Designing a nanobody against a Sordariaceae cupin 2 conserved barrel domain-containing protein

Target sequence: MNLNLCTPGNAPSGYAHSASWFQQRVGQVIPIGTNGSTLQVLNLQNTATATPLANDCQDLSVIVFEGTVEVILQDVPVFTLSRGGHWAVGVGKECKVRNPHKRSKAILYVVGTLVRGTAE

Starting nanobody, numbered sequentially along the chain: QVQLVESGGGSVQAGGSLRLSCVASGDTFSIKSVGWFRQAPGKEREGVAALLARSRRPYYADSVKGRFTVSLDNAKNTVYLQMNSLKPEDTALYYCAAGRGYFLVLNDGYTYAYWGQGTQVTVSA

All structures and effects on binding described here were computed predictions, presumably reasonable guesses but not measurements.

1. The first step changed the nanobody's Ser55 to Val in CDR2 and Tyr102 to Val in CDR3. The predicted interaction lost much strength against the starting design, which remained the running best. Ser55 had hydrogen-bonded to target Asp56, while Tyr102 had paired with the Asp56 backbone and lain against target Cys6, Pro8, Cys57 and Gln58. Valine offers neither a hydroxyl nor a broad ring, so either replacement could have hurt, but the variant could not be placed reliably.

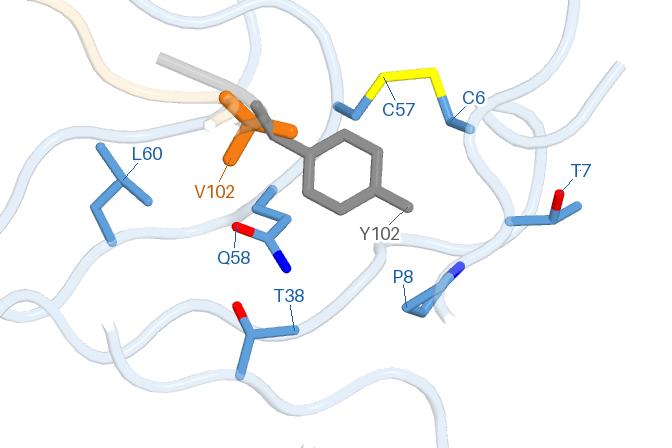
Tyr102 to Val laid onto the earlier pose near target Cys6, Pro8, Cys57 and Gln58, with the old side chain gray, the new one orange and target residues blue. Here and below, any dashes link polar atoms that lie close in one sampled model; the description keeps to bonds found in a majority of the models.

2. Asp108 to Glu, in CDR3, was predicted to benefit binding and gave the new running best. Aspartate had touched target Leu42 and Leu44. Glutamate kept the Leu44 contact and hydrogen-bonded to the backbone of target Gln45, probably because its extra methylene extended its reach.

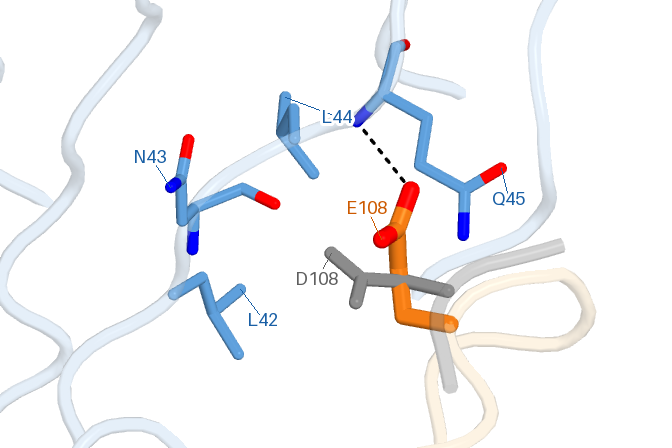
Asp108 to Glu beside target Leu42, Asn43, Leu44 and Gln45.

3. With Leu52 to His in CDR2, predicted binding deteriorated sharply, and leucine stayed. It had rested on target Ala54, Asn55 and Asp56, whereas the histidine variant found no convincing position on the target. A polar ring may be costly to bury against this stretch.

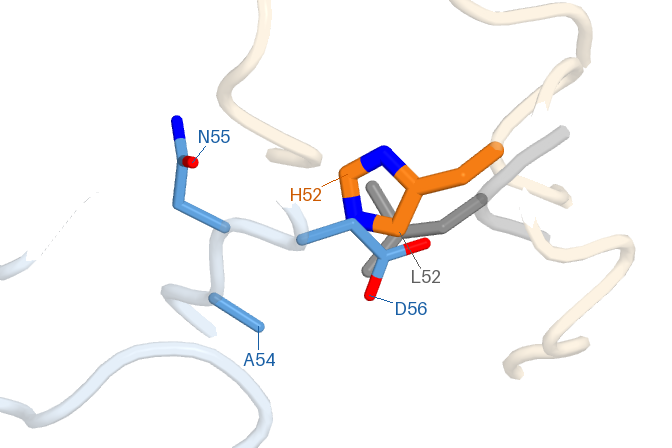
Leu52 to His beside target Ala54, Asn55 and Asp56.

4. Leu52 to Asn and Ser55 to Arg, both in CDR2, left the modelled interaction far weaker than that of the running best and were dropped. No dependable complex emerged. Asparagine put a polar group where leucine had covered target Ala54 to Asp56, and arginine may have been too long to reproduce serine's bond to Asp56, despite its complementary charge.

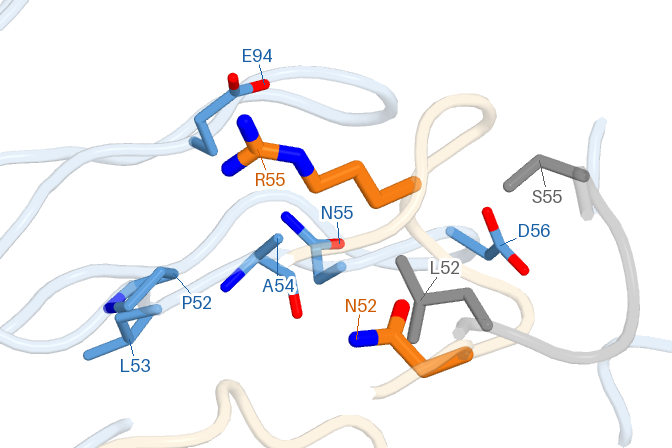
Leu52 to Asn and Ser55 to Arg laid onto the earlier pose, near target Pro52 to Asp56 and Glu94.

5. This step combined Phe29 to Gly in CDR1, Arg54 to Lys in CDR2, and Arg100 to Gly and Leu104 to Tyr in CDR3. The set was predicted to be highly detrimental to binding and was discarded. Lys54 kept arginine's contacts with target Cys6 and Asp56, while the glycines made little or no contact. Tyr104 lost the backbone hydrogen bond to target Ala54, and binder Leu106 lost its own to target Pro52. Disrupting this pairing with the target strand plausibly mattered, though no replacement was tested alone.

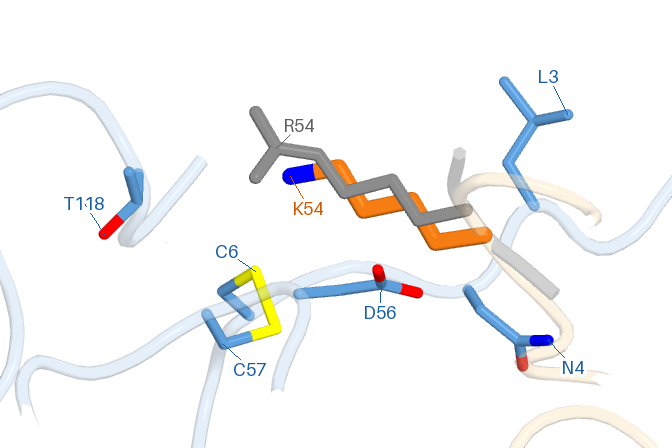
Arg54 to Lys near target Leu3, Asn4, Cys6 and Asp56.

6. With Leu52 to Phe in CDR2 and Tyr110 to Asp in CDR3, predicted binding improved, and both were carried forward. Phe52 covered the same target residues as leucine with a larger nonpolar surface. Asp110 still touched target Val26 but gave up tyrosine's contacts with Gly27, Leu42 and Asn43. Fuller packing at binder position 52 may have helped, but the contacts did not clearly explain the gain.

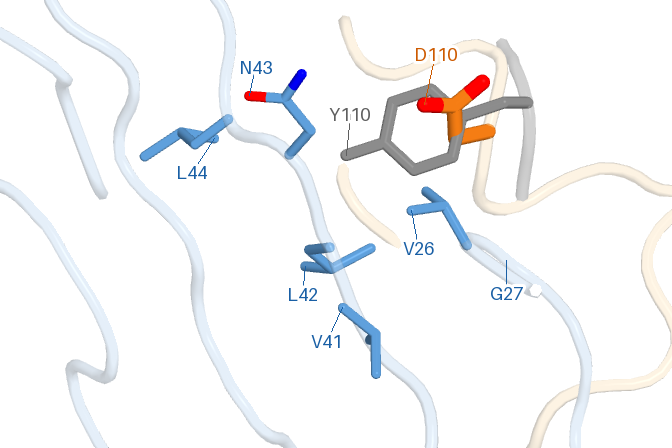
Tyr110 to Asp near target Val26, Gly27, Leu42 and Asn43.

7. Phe29 to Ile in CDR1 and Ala53 to Val in CDR2 came with Phe103 to Leu and Glu108 to Asn in CDR3. The computed interaction gained strength, and this variant became the running best. Binder positions 29 and 53 had no lasting target contact before or after. Leu103 stayed against target Gln40, Leu53 and Val110 and exchanged Leu60 for Leu42, a largely hydrophobic patch suited to leucine. Asn108 still touched target Leu44, but its hydrogen bond went to the backbone of Asn43 instead of Gln45. Binder Asp110 also bonded to that Asn43 backbone, and Ser55 to target Asp56. The credit belonged to the set as a whole.

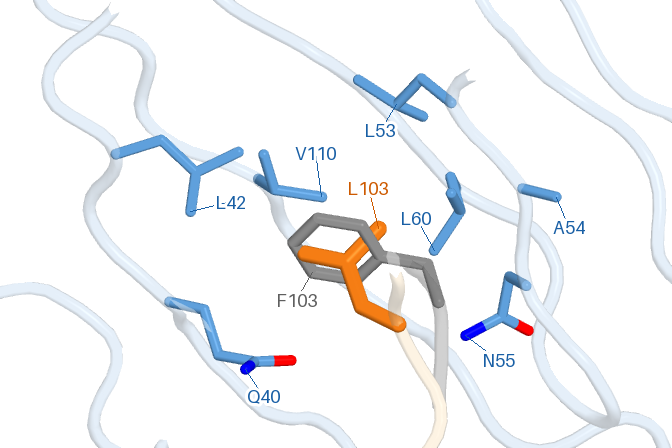
Phe103 to Leu among target Gln40, Leu42, Leu53, Leu60 and Val110.

8. Pro58 to Ala in CDR2 with Val105 to Leu in CDR3 was detrimental to predicted binding, and neither was kept. Binder position 58 engaged the target in neither form. Val105 had touched only target Leu53, while leucine also reached Leu42, Leu44 and Thr51. However, binder Asn108 lost its contact with target Leu44, suggesting that the larger side chain displaced a neighbour.

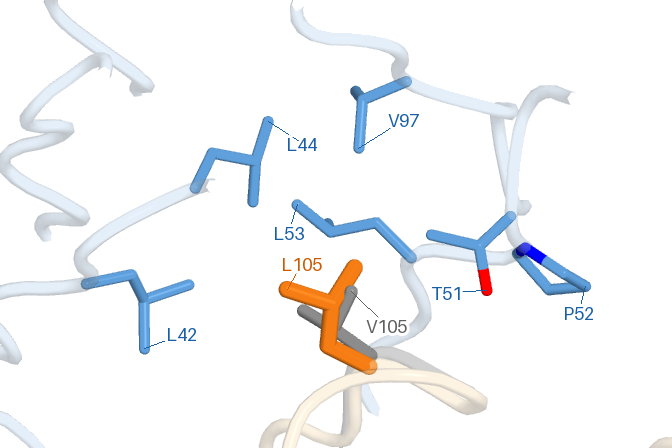
Val105 to Leu among target Leu42, Leu44, Thr51 and Leu53.

9. For Val105 to Leu alone, expected binding deteriorated greatly, so valine stayed. Leucine made the same extra contacts, and binder Asn108 again left target Leu44. This isolated the leucine as unfavourable, perhaps through crowding: touching more residues need not mean fitting better. The contacts did not explain why the loss had been smaller alongside Ala58.

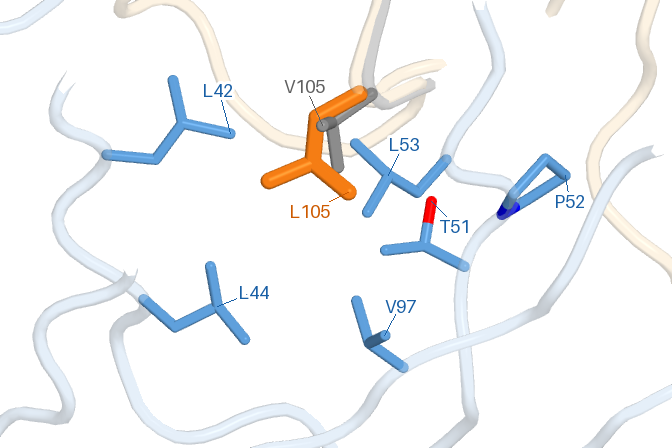
Val105 to Leu near target Leu42, Leu44, Leu53 and Val97.

10. The variant with Ile31 to Val in CDR1 and Val105 to Ile in CDR3 lost predicted strength against the running best and was set aside. Neither residue at binder position 31 contacted the target consistently. Ile105 added target Leu42, but binder Asn107 let go of target Thr51 and Asn108 of target Leu44. Extra bulk at 105 again seemed to unsettle the following residues.

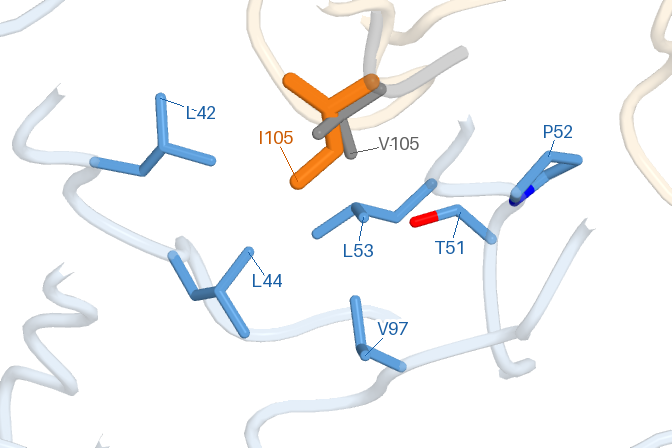
Val105 to Ile near target Leu42, Leu44, Thr51 and Leu53.

11. Arg54 to Glu in CDR2 with Leu103 to Tyr in CDR3 was modelled as very harmful to binding, and the running best stood. Arg54 had formed a salt bridge with target Asp56; glutamate, sharing that residue's charge, only grazed target Asn4 and Leu5. Tyr103 traded target Leu42 and Leu53 for Asn55 and Leu60, bringing a hydroxyl into mostly nonpolar surroundings. Either change could have contributed.

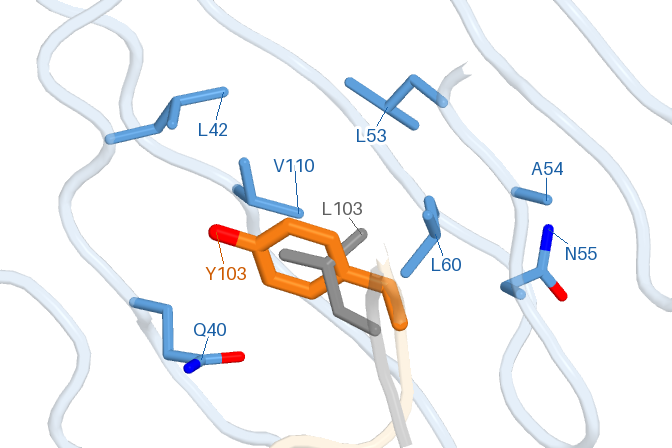
Leu103 to Tyr among target Gln40, Leu42, Leu53, Asn55, Leu60 and Val110.

12. This step made Ile29 to Tyr in CDR1, Phe52 to Met and Arg57 to Gly in CDR2, and Asp110 to His in CDR3. Predicted binding deteriorated steeply, and none was retained. With no trustworthy placement of the variant, the cause stayed unclear. Phe52 had covered target Ala54 to Asp56, and Asp110 had engaged target Val26 and Asn43, so these had more contact to lose than Ile29 or Arg57.

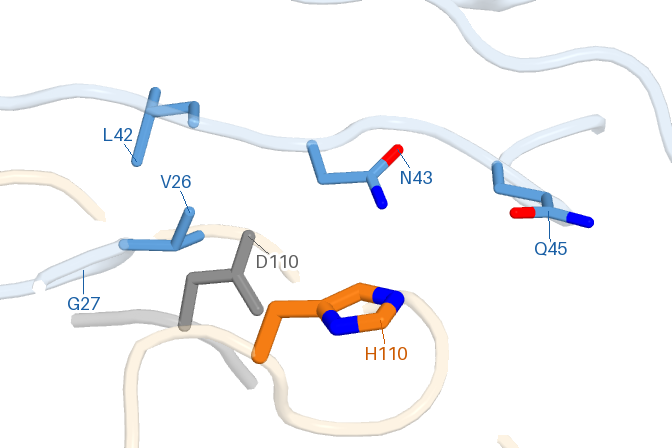
Asp110 to His near target Val26, Gly27, Asn43 and Gln45.

13. With Ile29 to Phe in CDR1 and Asn107 to Asp in CDR3, the modelled interaction was weaker than that of the running best, which was kept. Phe29 gained contacts with target Asn2 and Asn4. Asn107 had lain against target Thr51 and bonded to it through its own backbone, whereas aspartate merely brushed that region. Binder Asn108 and Asp110 also lost their bonds to target Asn43. A second negative charge near Asp110 may have disturbed the loop.

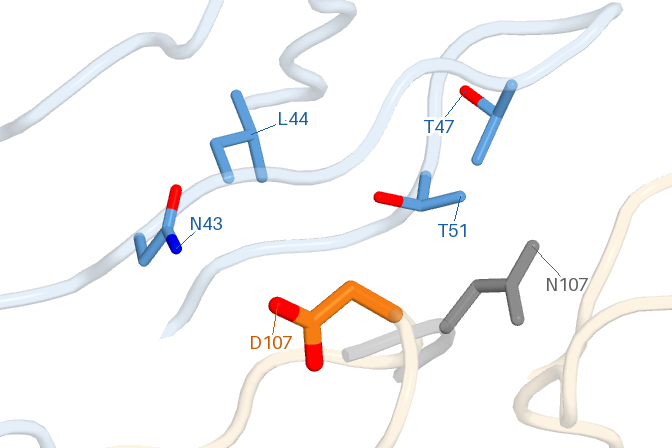
Asn107 to Asp near target Asn43, Leu44, Thr47 and Thr51.

14. Ile29 to Phe in CDR1 with Asp110 to Glu in CDR3 was predicted to be detrimental to binding and was not adopted. Phe29 touched target Asn2, and Glu110 preserved aspartate's contacts with target Val26 and Asn43. Yet binder Asn107 and Asn108 came away from target Thr51 and Leu44, respectively. Accommodating the longer acid may have shifted them.

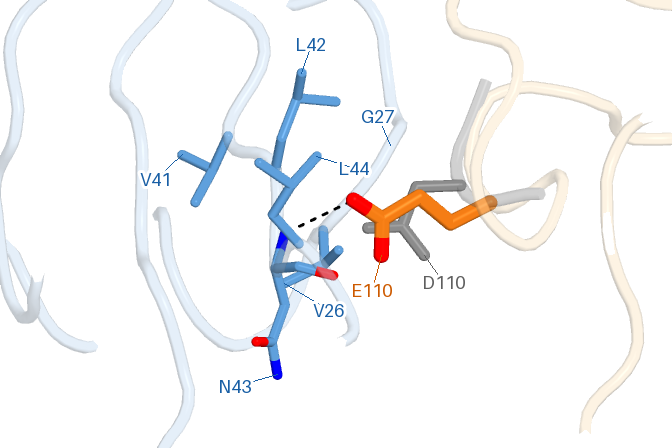
Asp110 to Glu near target Val26, Leu42, Asn43 and Leu44.

15. Ile31 to Asp in CDR1 and Tyr59 to Phe in CDR2 accompanied Leu104 to Asp and Leu106 to Phe in CDR3. Computed binding deteriorated severely, and the set was discarded. Asp31 only skimmed target Asn4, and Phe59 kept tyrosine's contacts with target Ala54 and Glu94. Asp104 and Phe106 bonded to target Thr51 instead of pairing with the backbones of Ala54 and Pro52. The nanobody shifted: its Leu103 now paired with target Ala54, while Arg54 and Tyr102 lost their bonds to target Asp56. CDR3 appeared to have slipped out of register.

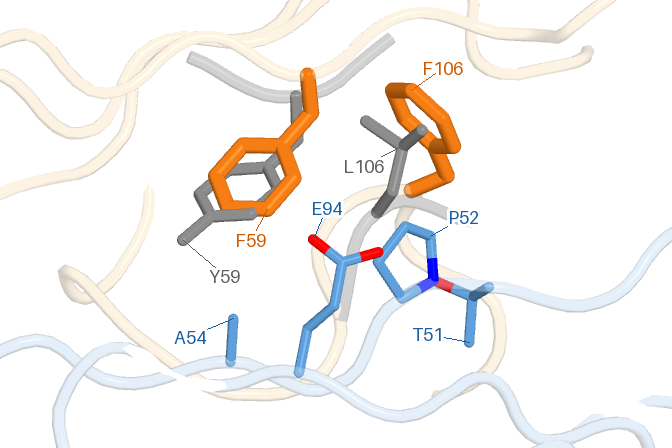
Tyr59 to Phe and Leu106 to Phe near target Thr51, Pro52, Ala54 and Glu94.

The overall best design came from step 7 and was predicted to bind far better than the start, with a confidently modelled interface. It carried Phe29 to Ile, Leu52 to Phe, Ala53 to Val, Phe103 to Leu, Asp108 to Asn and Tyr110 to Asp.

Final sequence: QVQLVESGGGSVQAGGSLRLSCVASGDTISIKSVGWFRQAPGKEREGVAALFVRSRRPYYADSVKGRFTVSLDNAKNTVYLQMNSLKPEDTALYYCAAGRGYLLVLNNGDTYAYWGQGTQVTVSA

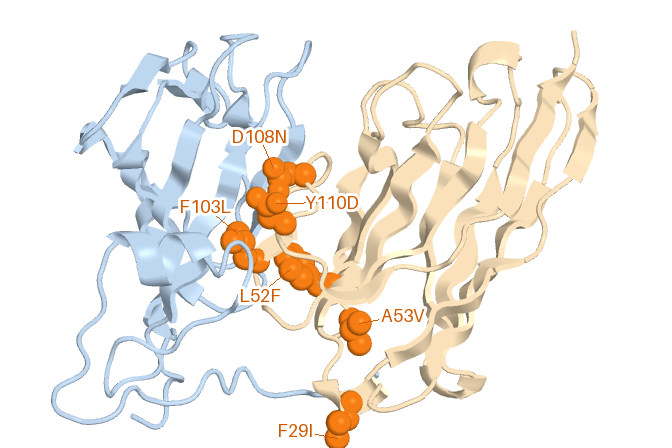
The final complex, with the target pale blue, the binder pale orange and side chains that differ from the start as orange spheres.

The predictions favoured a CDR3 whose backbone at 102, 104 and 106 paired with target Asp56, Ala54 and Pro52. Along it, they favoured tyrosine at 102, leucine at 103 in the hydrophobic patch, a compact valine at 105, and the short polar Asn107, Asn108 and Asp110 toward target Thr51, Leu44 and Asn43. In CDR2, they favoured nonpolar phenylalanine or leucine at 52, with positive Arg54 and the hydroxyl of Ser55 meeting target Asp56. The clearest things to avoid were histidine at binder position 52 and added bulk at 105. Combined replacements also argued, less directly, against acids at 54, 104 and 107, and against disturbing the backbone pairing.